The target is the transcription antitermination protein NusB from Pseudomonadota.

Target sequence: MGEQTVKNRNLKGGARSAARLGAVQALYQLEVADGSSPEAVAQEFLDHRLGKEIEGARYAKADRDFFRDLVIGASAERPTLDGYIAHALVKEWPLDRLETIVRAILRAGVYELRHRPDVPTNTIINEYVDVAHAFYQDDAPRFVNGVLDRLAKEIRPS

Starting binder sequence: DLRARARRLLRRFRRAFADGDVDEGRRLIRLLDRVIRVDPELERVYLRLFVEFTSQVFRRRRR

Every structure and every effect on binding described here comes from computational prediction, and none has been measured.

## Round 1: R30E/R37Y/F50N

With R30E/R37Y/F50N, predicted affinity decreases sharply. In the starting design, the binder's Arg30 forms salt bridges with the target's Glu99 and Asp138, Arg37 hydrogen bonds to the target backbone at Glu31 and Val32, and Phe50 lies against the target's Gln25, Tyr28 and Phe135. The variant cannot be placed reliably, so its contacts are unknown. Putting a negative charge beside acidic residues and removing an interface ring could both be costly. The starting design is kept.

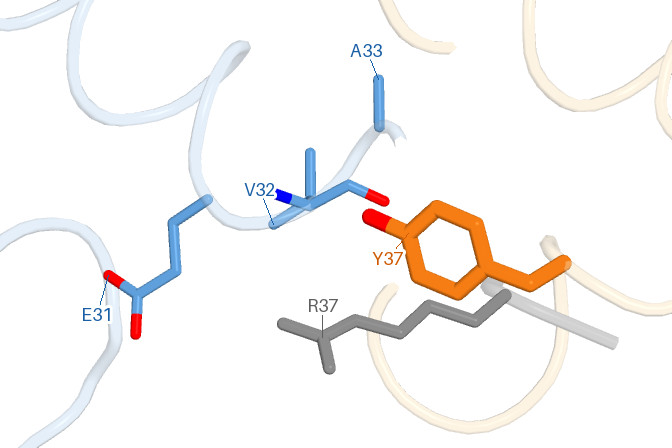
The R37Y site near target Glu31, Val32 and Ala33, with the old side chain in gray, the new one in orange and target residues in blue. Here and below, any dashes link polar atoms that lie close in one sampled model; only those that persist from model to model count as bonds in the text.

## Round 2: R37W/Y46F/F58A

R37W/Y46F/F58A comes out behind the starting design in the prediction. The binder's Phe58 covers a broad target patch made of Ser17, Leu21, Asp130, Val131 and Ala134, whereas alanine only grazes Leu21 and Ala134. Phe46 stays against target Tyr28 but lacks the hydroxyl to hydrogen bond with it. Trp37 gives up the backbone hydrogen bonds, and binder Arg62 loses its salt bridge to target Asp130. The uncovered patch is a plausible cause, though these losses cannot be separated.

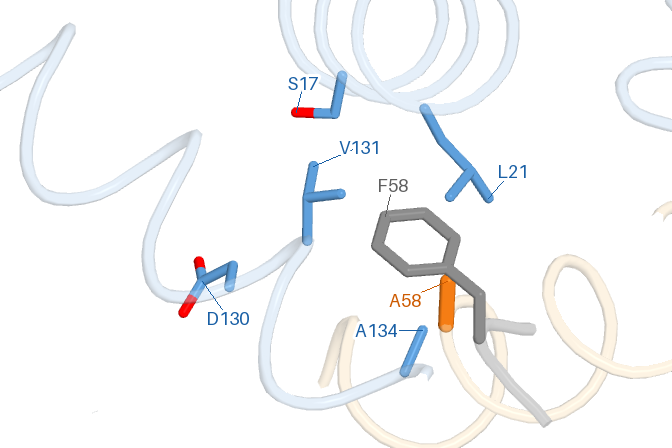
F58A beside target Ser17, Leu21, Asp130, Val131 and Ala134.

## Round 3: Y46L/V57L/R61F

The modelled interaction gets weaker with Y46L/V57L/R61F. Unlike tyrosine, leucine at binder position 46 makes no lasting contact with target Tyr28. Leu57 meets target Ala134 just as valine does, and Phe61 keeps the contact with target His133 while adding Asp130. Since those two positions hold on to their partners, the loss at position 46 is the likeliest explanation.

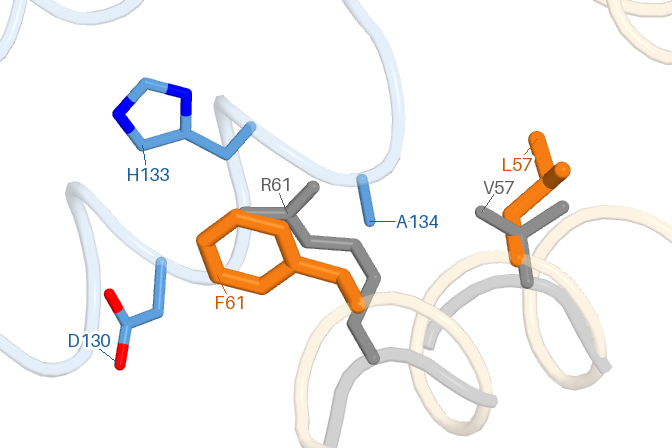
R61F and V57L with target Asp130, His133 and Ala134.

## Round 4: R61K

R61K leaves predicted affinity about the same. Like arginine, the binder's lysine rests against target His133, and it also hydrogen bonds to that residue's backbone. The two long, positive side chains appear interchangeable here, and the extra bond brings no evident gain. The substitution is not carried forward.

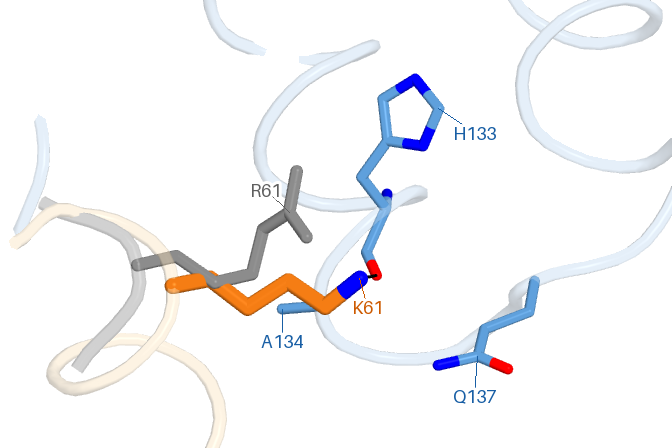
R61K near target His133, Ala134 and Gln137.

## Round 5: D33L/L47A/R62K

D33L/L47A/R62K is predicted to impair binding severely. Binder Leu33 still touches target Tyr28 but cannot make aspartate's hydrogen bond to Thr100. Shortening binder Leu47 to alanine removes its packing against Tyr28 and leaves only faint contact with target Gln29 and Arg49. Lys62 keeps the salt bridge to target Asp130 and adds one to Glu127, while dropping the hydrogen bond to Ser17. The new charge pair apparently cannot offset the combined losses.

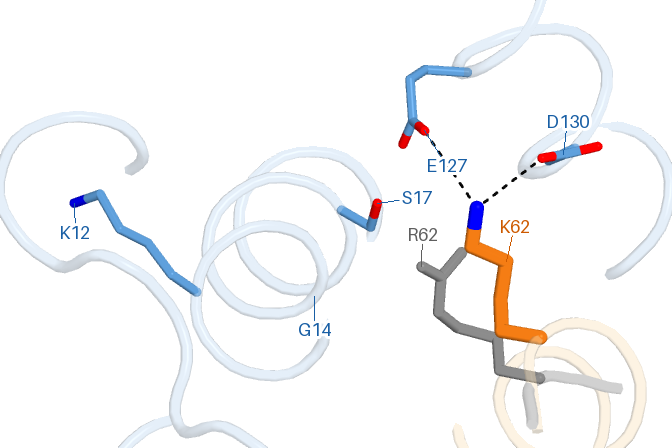
R62K among target Lys12, Ser17, Glu127 and Asp130.

## Round 6: R37K/Y46I/F58N

Predicted affinity falls steeply with R37K/Y46I/F58N. Binder Ile46 has no stable partner in place of target Tyr28, and the small, polar Asn58 retains only Leu21 from the patch that phenylalanine covers. Lys37 touches target Val32 without arginine's backbone hydrogen bonds, and binder Phe50 loses contact with target Gln25. As in round 2, positions 46 and 58 change together, probably loosening the binder's third helix at well-separated points.

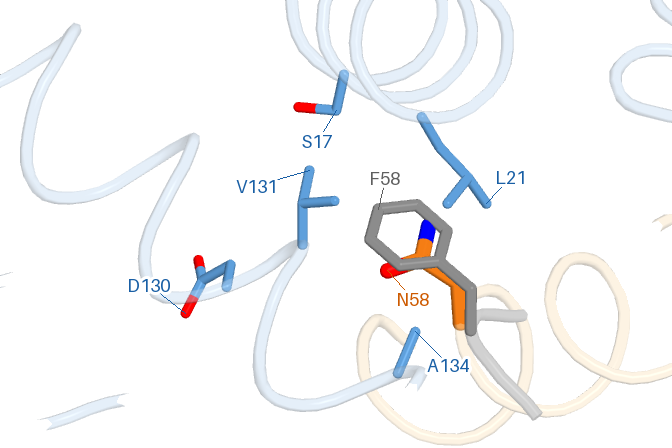
F58N facing target Ser17, Leu21, Asp130, Val131 and Ala134.

## Round 7: R26S

With R26S, predicted affinity increases. The binder's Arg26 hydrogen bonds to the backbone of target His133 and lies along Phe135, Tyr136 and Gln137. Serine only brushes Phe135 and Gln137, while binder Val22 gains contact with Gln137. The contacts alone do not explain the gain, although a small side chain may let the second helix settle more comfortably against the target. This variant becomes the best design so far, and the next rounds build on it.

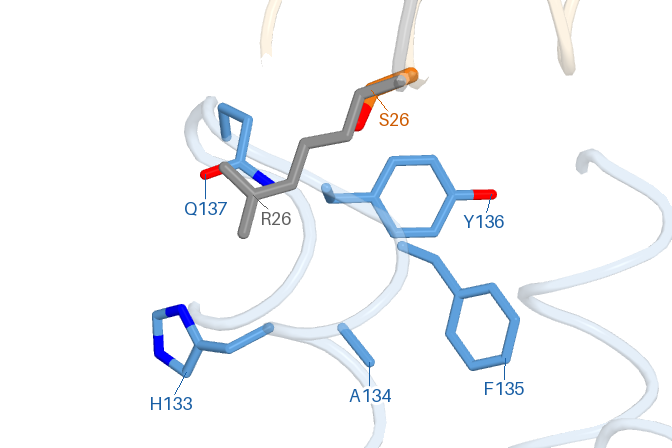
R26S alongside the target stretch from His133 to Gln137.

## Round 8: D33Q/F58H/R62N

Compared with the Ser26 design, D33Q/F58H/R62N weakens the modelled interaction. Binder Gln33 keeps the hydrogen bond that aspartate now makes to target Tyr28, but not the one to Thr100. His58, smaller and more polar than phenylalanine, reaches only target Ser17 and Leu21. Asn62 loses arginine's links to target Ser17 and Asp130, and a salt bridge between binder Arg59 and target Glu53 also disappears. Much of the cost probably arises near the binder's C-terminus.

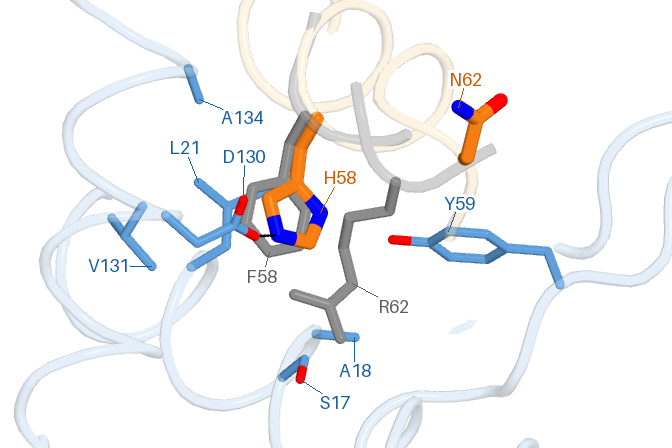
F58H and R62N near target Ser17, Leu21, Asp130, Val131 and Ala134.

## Round 9: R30Q

R30Q makes no appreciable difference to predicted binding. Glutamine preserves the binder's packing against target Glu99 and Tyr136 but, being neutral, forfeits the salt bridges to Glu99 and Asp138. Binder Asp33 also loses its hydrogen bond to target Tyr28. These salt bridges seem to add little, perhaps because water competes for the charges. Arg30 stays.

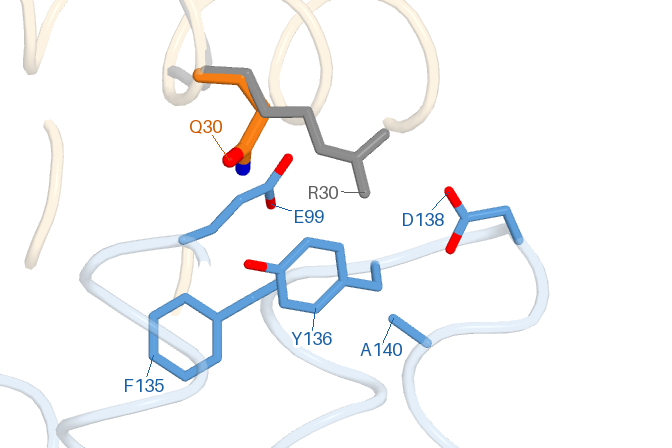
R30Q near target Glu99, Tyr136 and Asp138.

## Round 10: D33L/V51R/R61M

D33L/V51R/R61M comes out far behind in the prediction. In the best design so far, binder Val51 nestles against target Gln25, Phe45 and Arg49, Asp33 hydrogen bonds to target Tyr28 and Thr100, and Arg61 touches target His133. No trustworthy arrangement emerges for the variant. A bulky, positive residue at position 51 could crowd the site and repel Arg49, but that is chemical inference only.

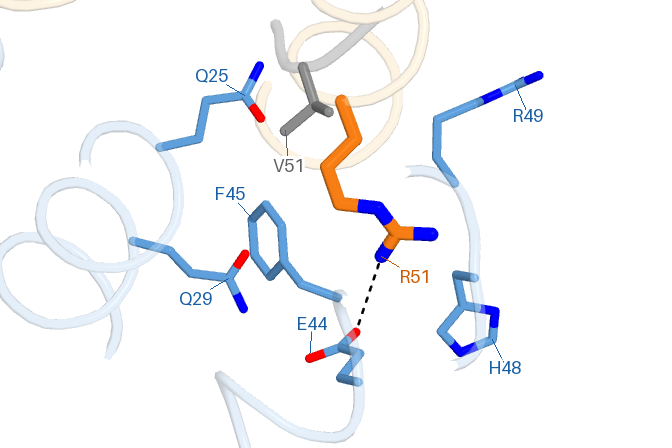
The V51R site with target Gln25, Phe45 and Arg49.

## Round 11: L47R

On its own, L47R lowers predicted affinity. The binder's leucine sits against target Tyr28 and Gln29, whereas arginine keeps Gln29 and reaches Ala33 but leaves Tyr28. Binder Tyr46 loses its hydrogen bond to Tyr28 as well, and the bridge from binder Arg59 to target Glu53 breaks. This single substitution suggests that position 47 needs a hydrophobic side chain able to reach Tyr28, consistent with alanine in round 5.

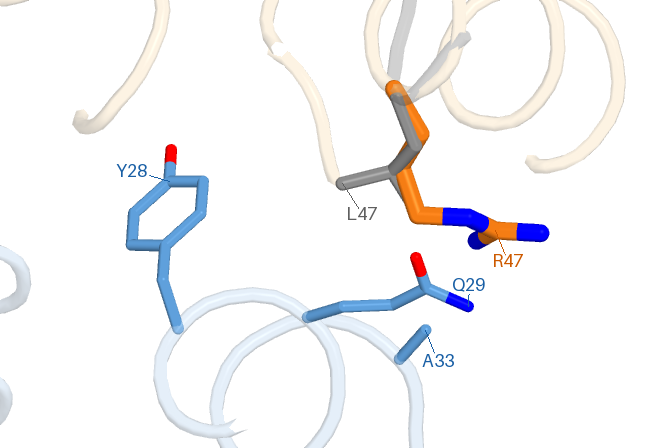
L47R beside target Tyr28, Gln29 and Ala33.

## Round 12: R37H

Predicted affinity holds steady with R37H. Binder Arg37 hydrogen bonds to the backbone of target Glu31 and Val32, while histidine only skims Val32. Those bonds therefore look dispensable, which makes their loss an unlikely explanation for rounds 2 and 6. The substitution is not adopted.

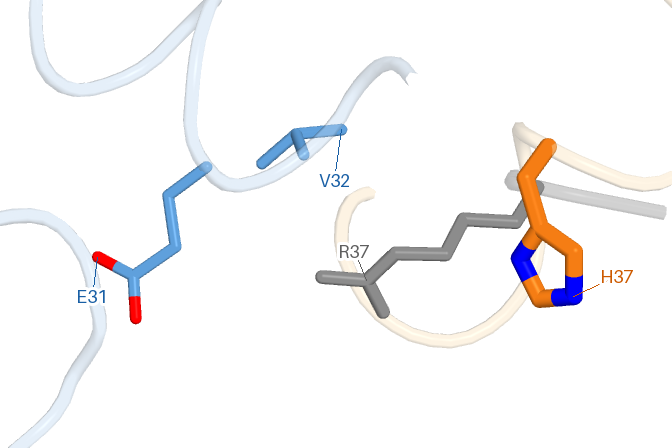
R37H next to target Glu31 and Val32.

## Round 13: D23E

The modelled interaction is essentially unchanged by D23E. Aspartate and glutamate at this binder position both make only glancing contact with target Gln137. Lengthening a peripheral side chain without altering its charge finds no new partner, and Asp23 remains.

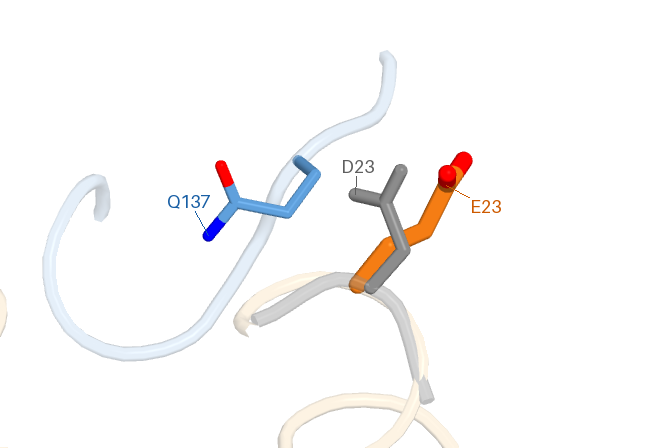
D23E near target Gln137.

## Round 14: D33N/E43D/S55A

D33N/E43D/S55A is predicted to impair binding. Binder Asn33 keeps a hydrogen bond to target Tyr28 but loses the packing against it and the bond to Thr100. Asp43 falls short of target Ala33, and Ala55 lacks the hydroxyl with which serine binds target Gln25. Binder Arg37 gains a salt bridge to target Asp34, while Arg59 loses its bridge to Glu53. Weaker ties to Gln25 and Tyr28 may account for the decline.

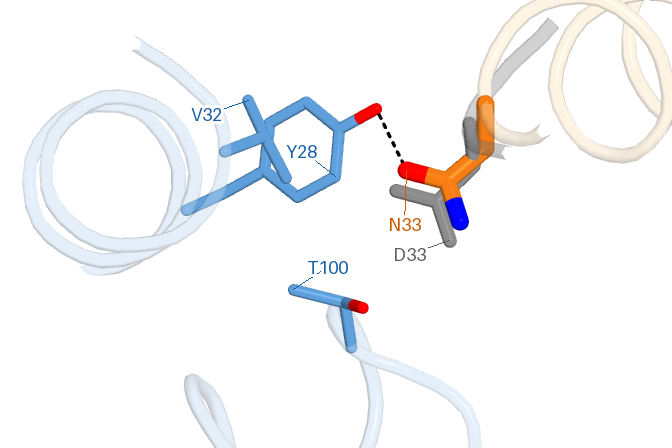
D33N with target Tyr28, Val32 and Thr100.

## Round 15: E43Q/F50W/R59Y

The prediction puts E43Q/F50W/R59Y behind the best design so far. Binder Trp50 keeps phenylalanine's partners and adds target Ile101, and Gln43 gains a hydrogen bond to the backbone of target Val32. Binder Tyr59 trades the salt bridge with Glu53 for packing against the target's Ala18, Ile54 and Tyr59. Meanwhile, hydrogen bonds vanish at binder Asp33, Arg37 and Tyr46, the last of them to target Tyr28. The larger rings may gain their contacts by displacing neighbours.

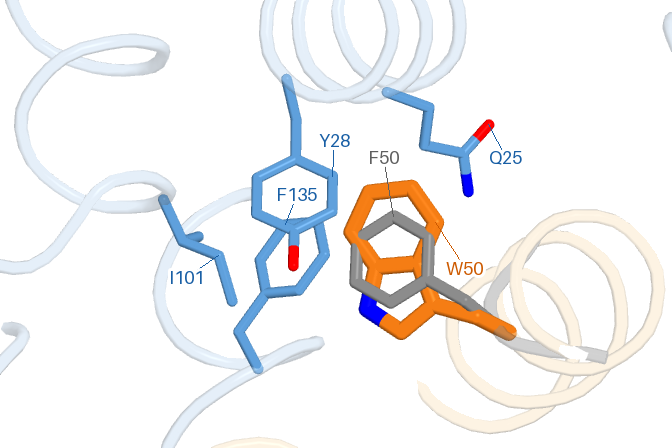
F50W among target Gln25, Tyr28, Ile101 and Phe135.

## Round 16: E43D

E43D alone neither raises nor lowers predicted affinity appreciably. The shorter side chain loses touch with target Ala33, and binder Asp33 and Arg37 lose hydrogen bonds to target Thr100 and Glu31, respectively. All of these contacts appear expendable, so the decline in round 14 more likely involves D33N or S55A. Glu43 is retained.

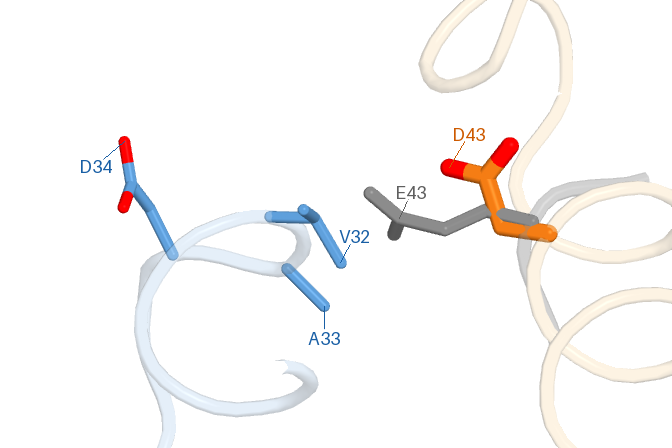
E43D near target Val32, Ala33 and Asp34.

## Round 17: E43V/F50Y/F58T

Predicted affinity decreases with E43V/F50Y/F58T. Binder Tyr50 preserves the ring's packing and adds a hydrogen bond to the backbone of target Gln25, while Val43 only grazes target Val32 and Ala33. Thr58 keeps just Leu21 of its target patch, binder Arg62 loses its bond to target Ser17, and Arg37 loses its backbone bonds. Position 58 is again the main suspect, since alanine, asparagine, histidine and threonine all cover less of the patch than phenylalanine.

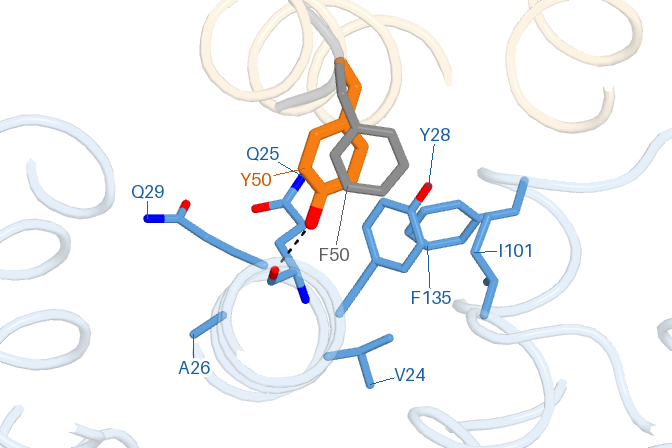
F50Y with target Gln25, Tyr28, Ile101 and Phe135.

## Round 18: S26R/E43L/V51D

S26R/E43L/V51D comes out level in the prediction. Binder Arg26 recovers its original contacts, and Val22 loses target Gln137. Leu43 touches target Val32 as well as Ala33, while Asp51 keeps valine's contacts and adds a salt bridge to target Arg49. Given round 7, restoring arginine should carry a cost, so one or both of the other substitutions may be compensating. The Ser26 design remains the best so far.

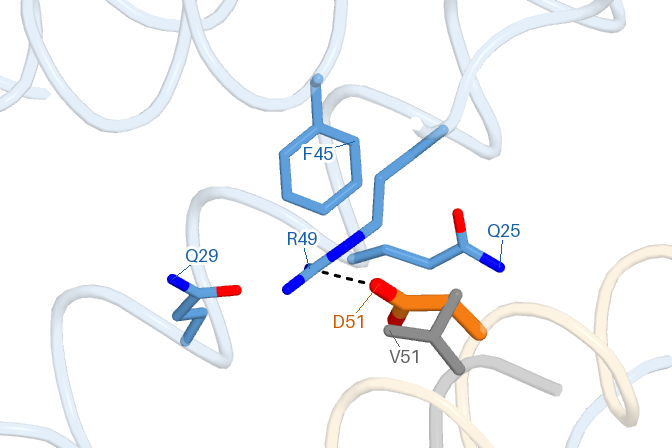
V51D beside target Gln25, Phe45 and Arg49.

## Round 19: R37N/L47F/R61Y

With R37N/L47F/R61Y, the modelled interaction gets stronger. Binder Phe47 keeps leucine's contacts with target Tyr28 and Gln29 and extends to Val32 and Ala33. Tyr61 stays against target His133 and now both touches and hydrogen bonds to Asp130, a bond that phenylalanine cannot make in round 3. Asn37 has only slight contact with the target, and binder Asp33 exchanges its hydrogen bonds for added packing against target Val32. The new rings plausibly supply the gain, though neither is tested alone. All three substitutions are kept.

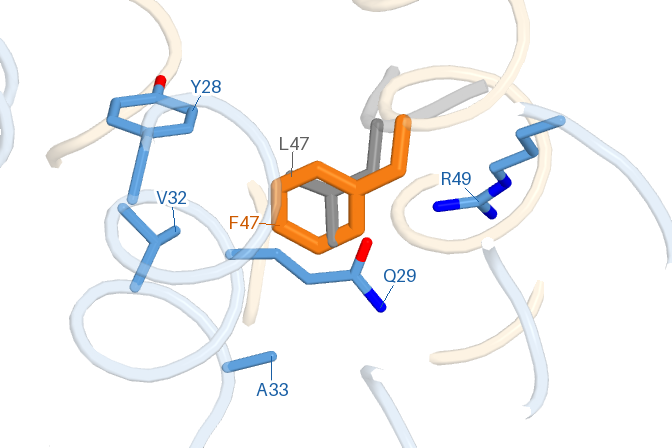
L47F with target Tyr28, Gln29, Val32, Ala33 and Arg49.

## The resulting design

The best design overall carries R26S/R37N/L47F/R61Y. Its interface is modelled with confidence, and its predicted affinity is far above that of the starting design.

Final binder sequence: DLRARARRLLRRFRRAFADGDVDEGSRLIRLLDRVINVDPELERVYFRLFVEFTSQVFRRYRR

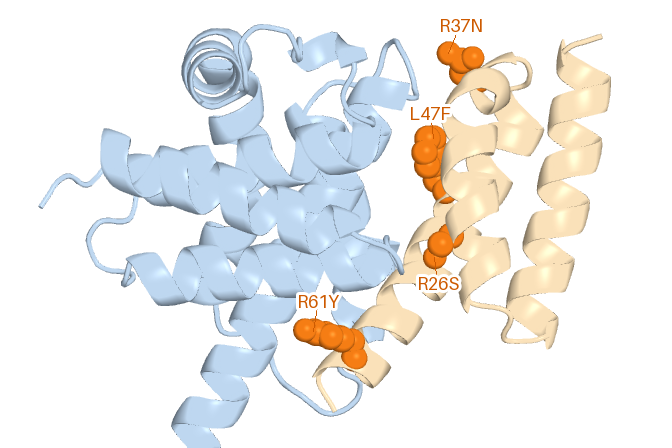
The whole final complex, with the target in pale blue, the binder in pale orange and side chains that differ from the start as orange spheres.

## What NusB asks of a binder

The predictions favor an interface carried by aromatic residues along the binder's third helix. Tyr46, Phe47 and Phe50 gather around target Tyr28, with Tyr46 also supplying a hydrogen bond and Phe50 reaching Gln25, Ile101 and Phe135. Farther along, Phe58 covers the patch around target Leu21, Val131 and Ala134, and Tyr61 meets Asp130 and His133. Between these groups, binder Thr54 and Ser55 offer small hydroxyl side chains to target Gln25, while position 51 takes a compact residue, valine or possibly aspartate, beside target Arg49. Binder Arg59 and Arg62 match the target's acidic Glu53, Glu127 and Asp130.

On the second helix, the predictions favor serine over arginine at binder position 26. They tolerate the single substitutions tried at positions 23, 30 and 37, as well as at 43 on the third helix, even when polar contacts are lost.

The clearest thing to avoid is arginine in place of the hydrophobic residue at binder position 47. Smaller or more polar residues at 58, replacements for Tyr46 or Asp33, and arginine at 51 also accompany weaker predicted binding, though only in combination with other substitutions. Overall, the predictions favor keeping the target's Tyr28 and Leu21 patches well covered over adding polar bonds at the rim.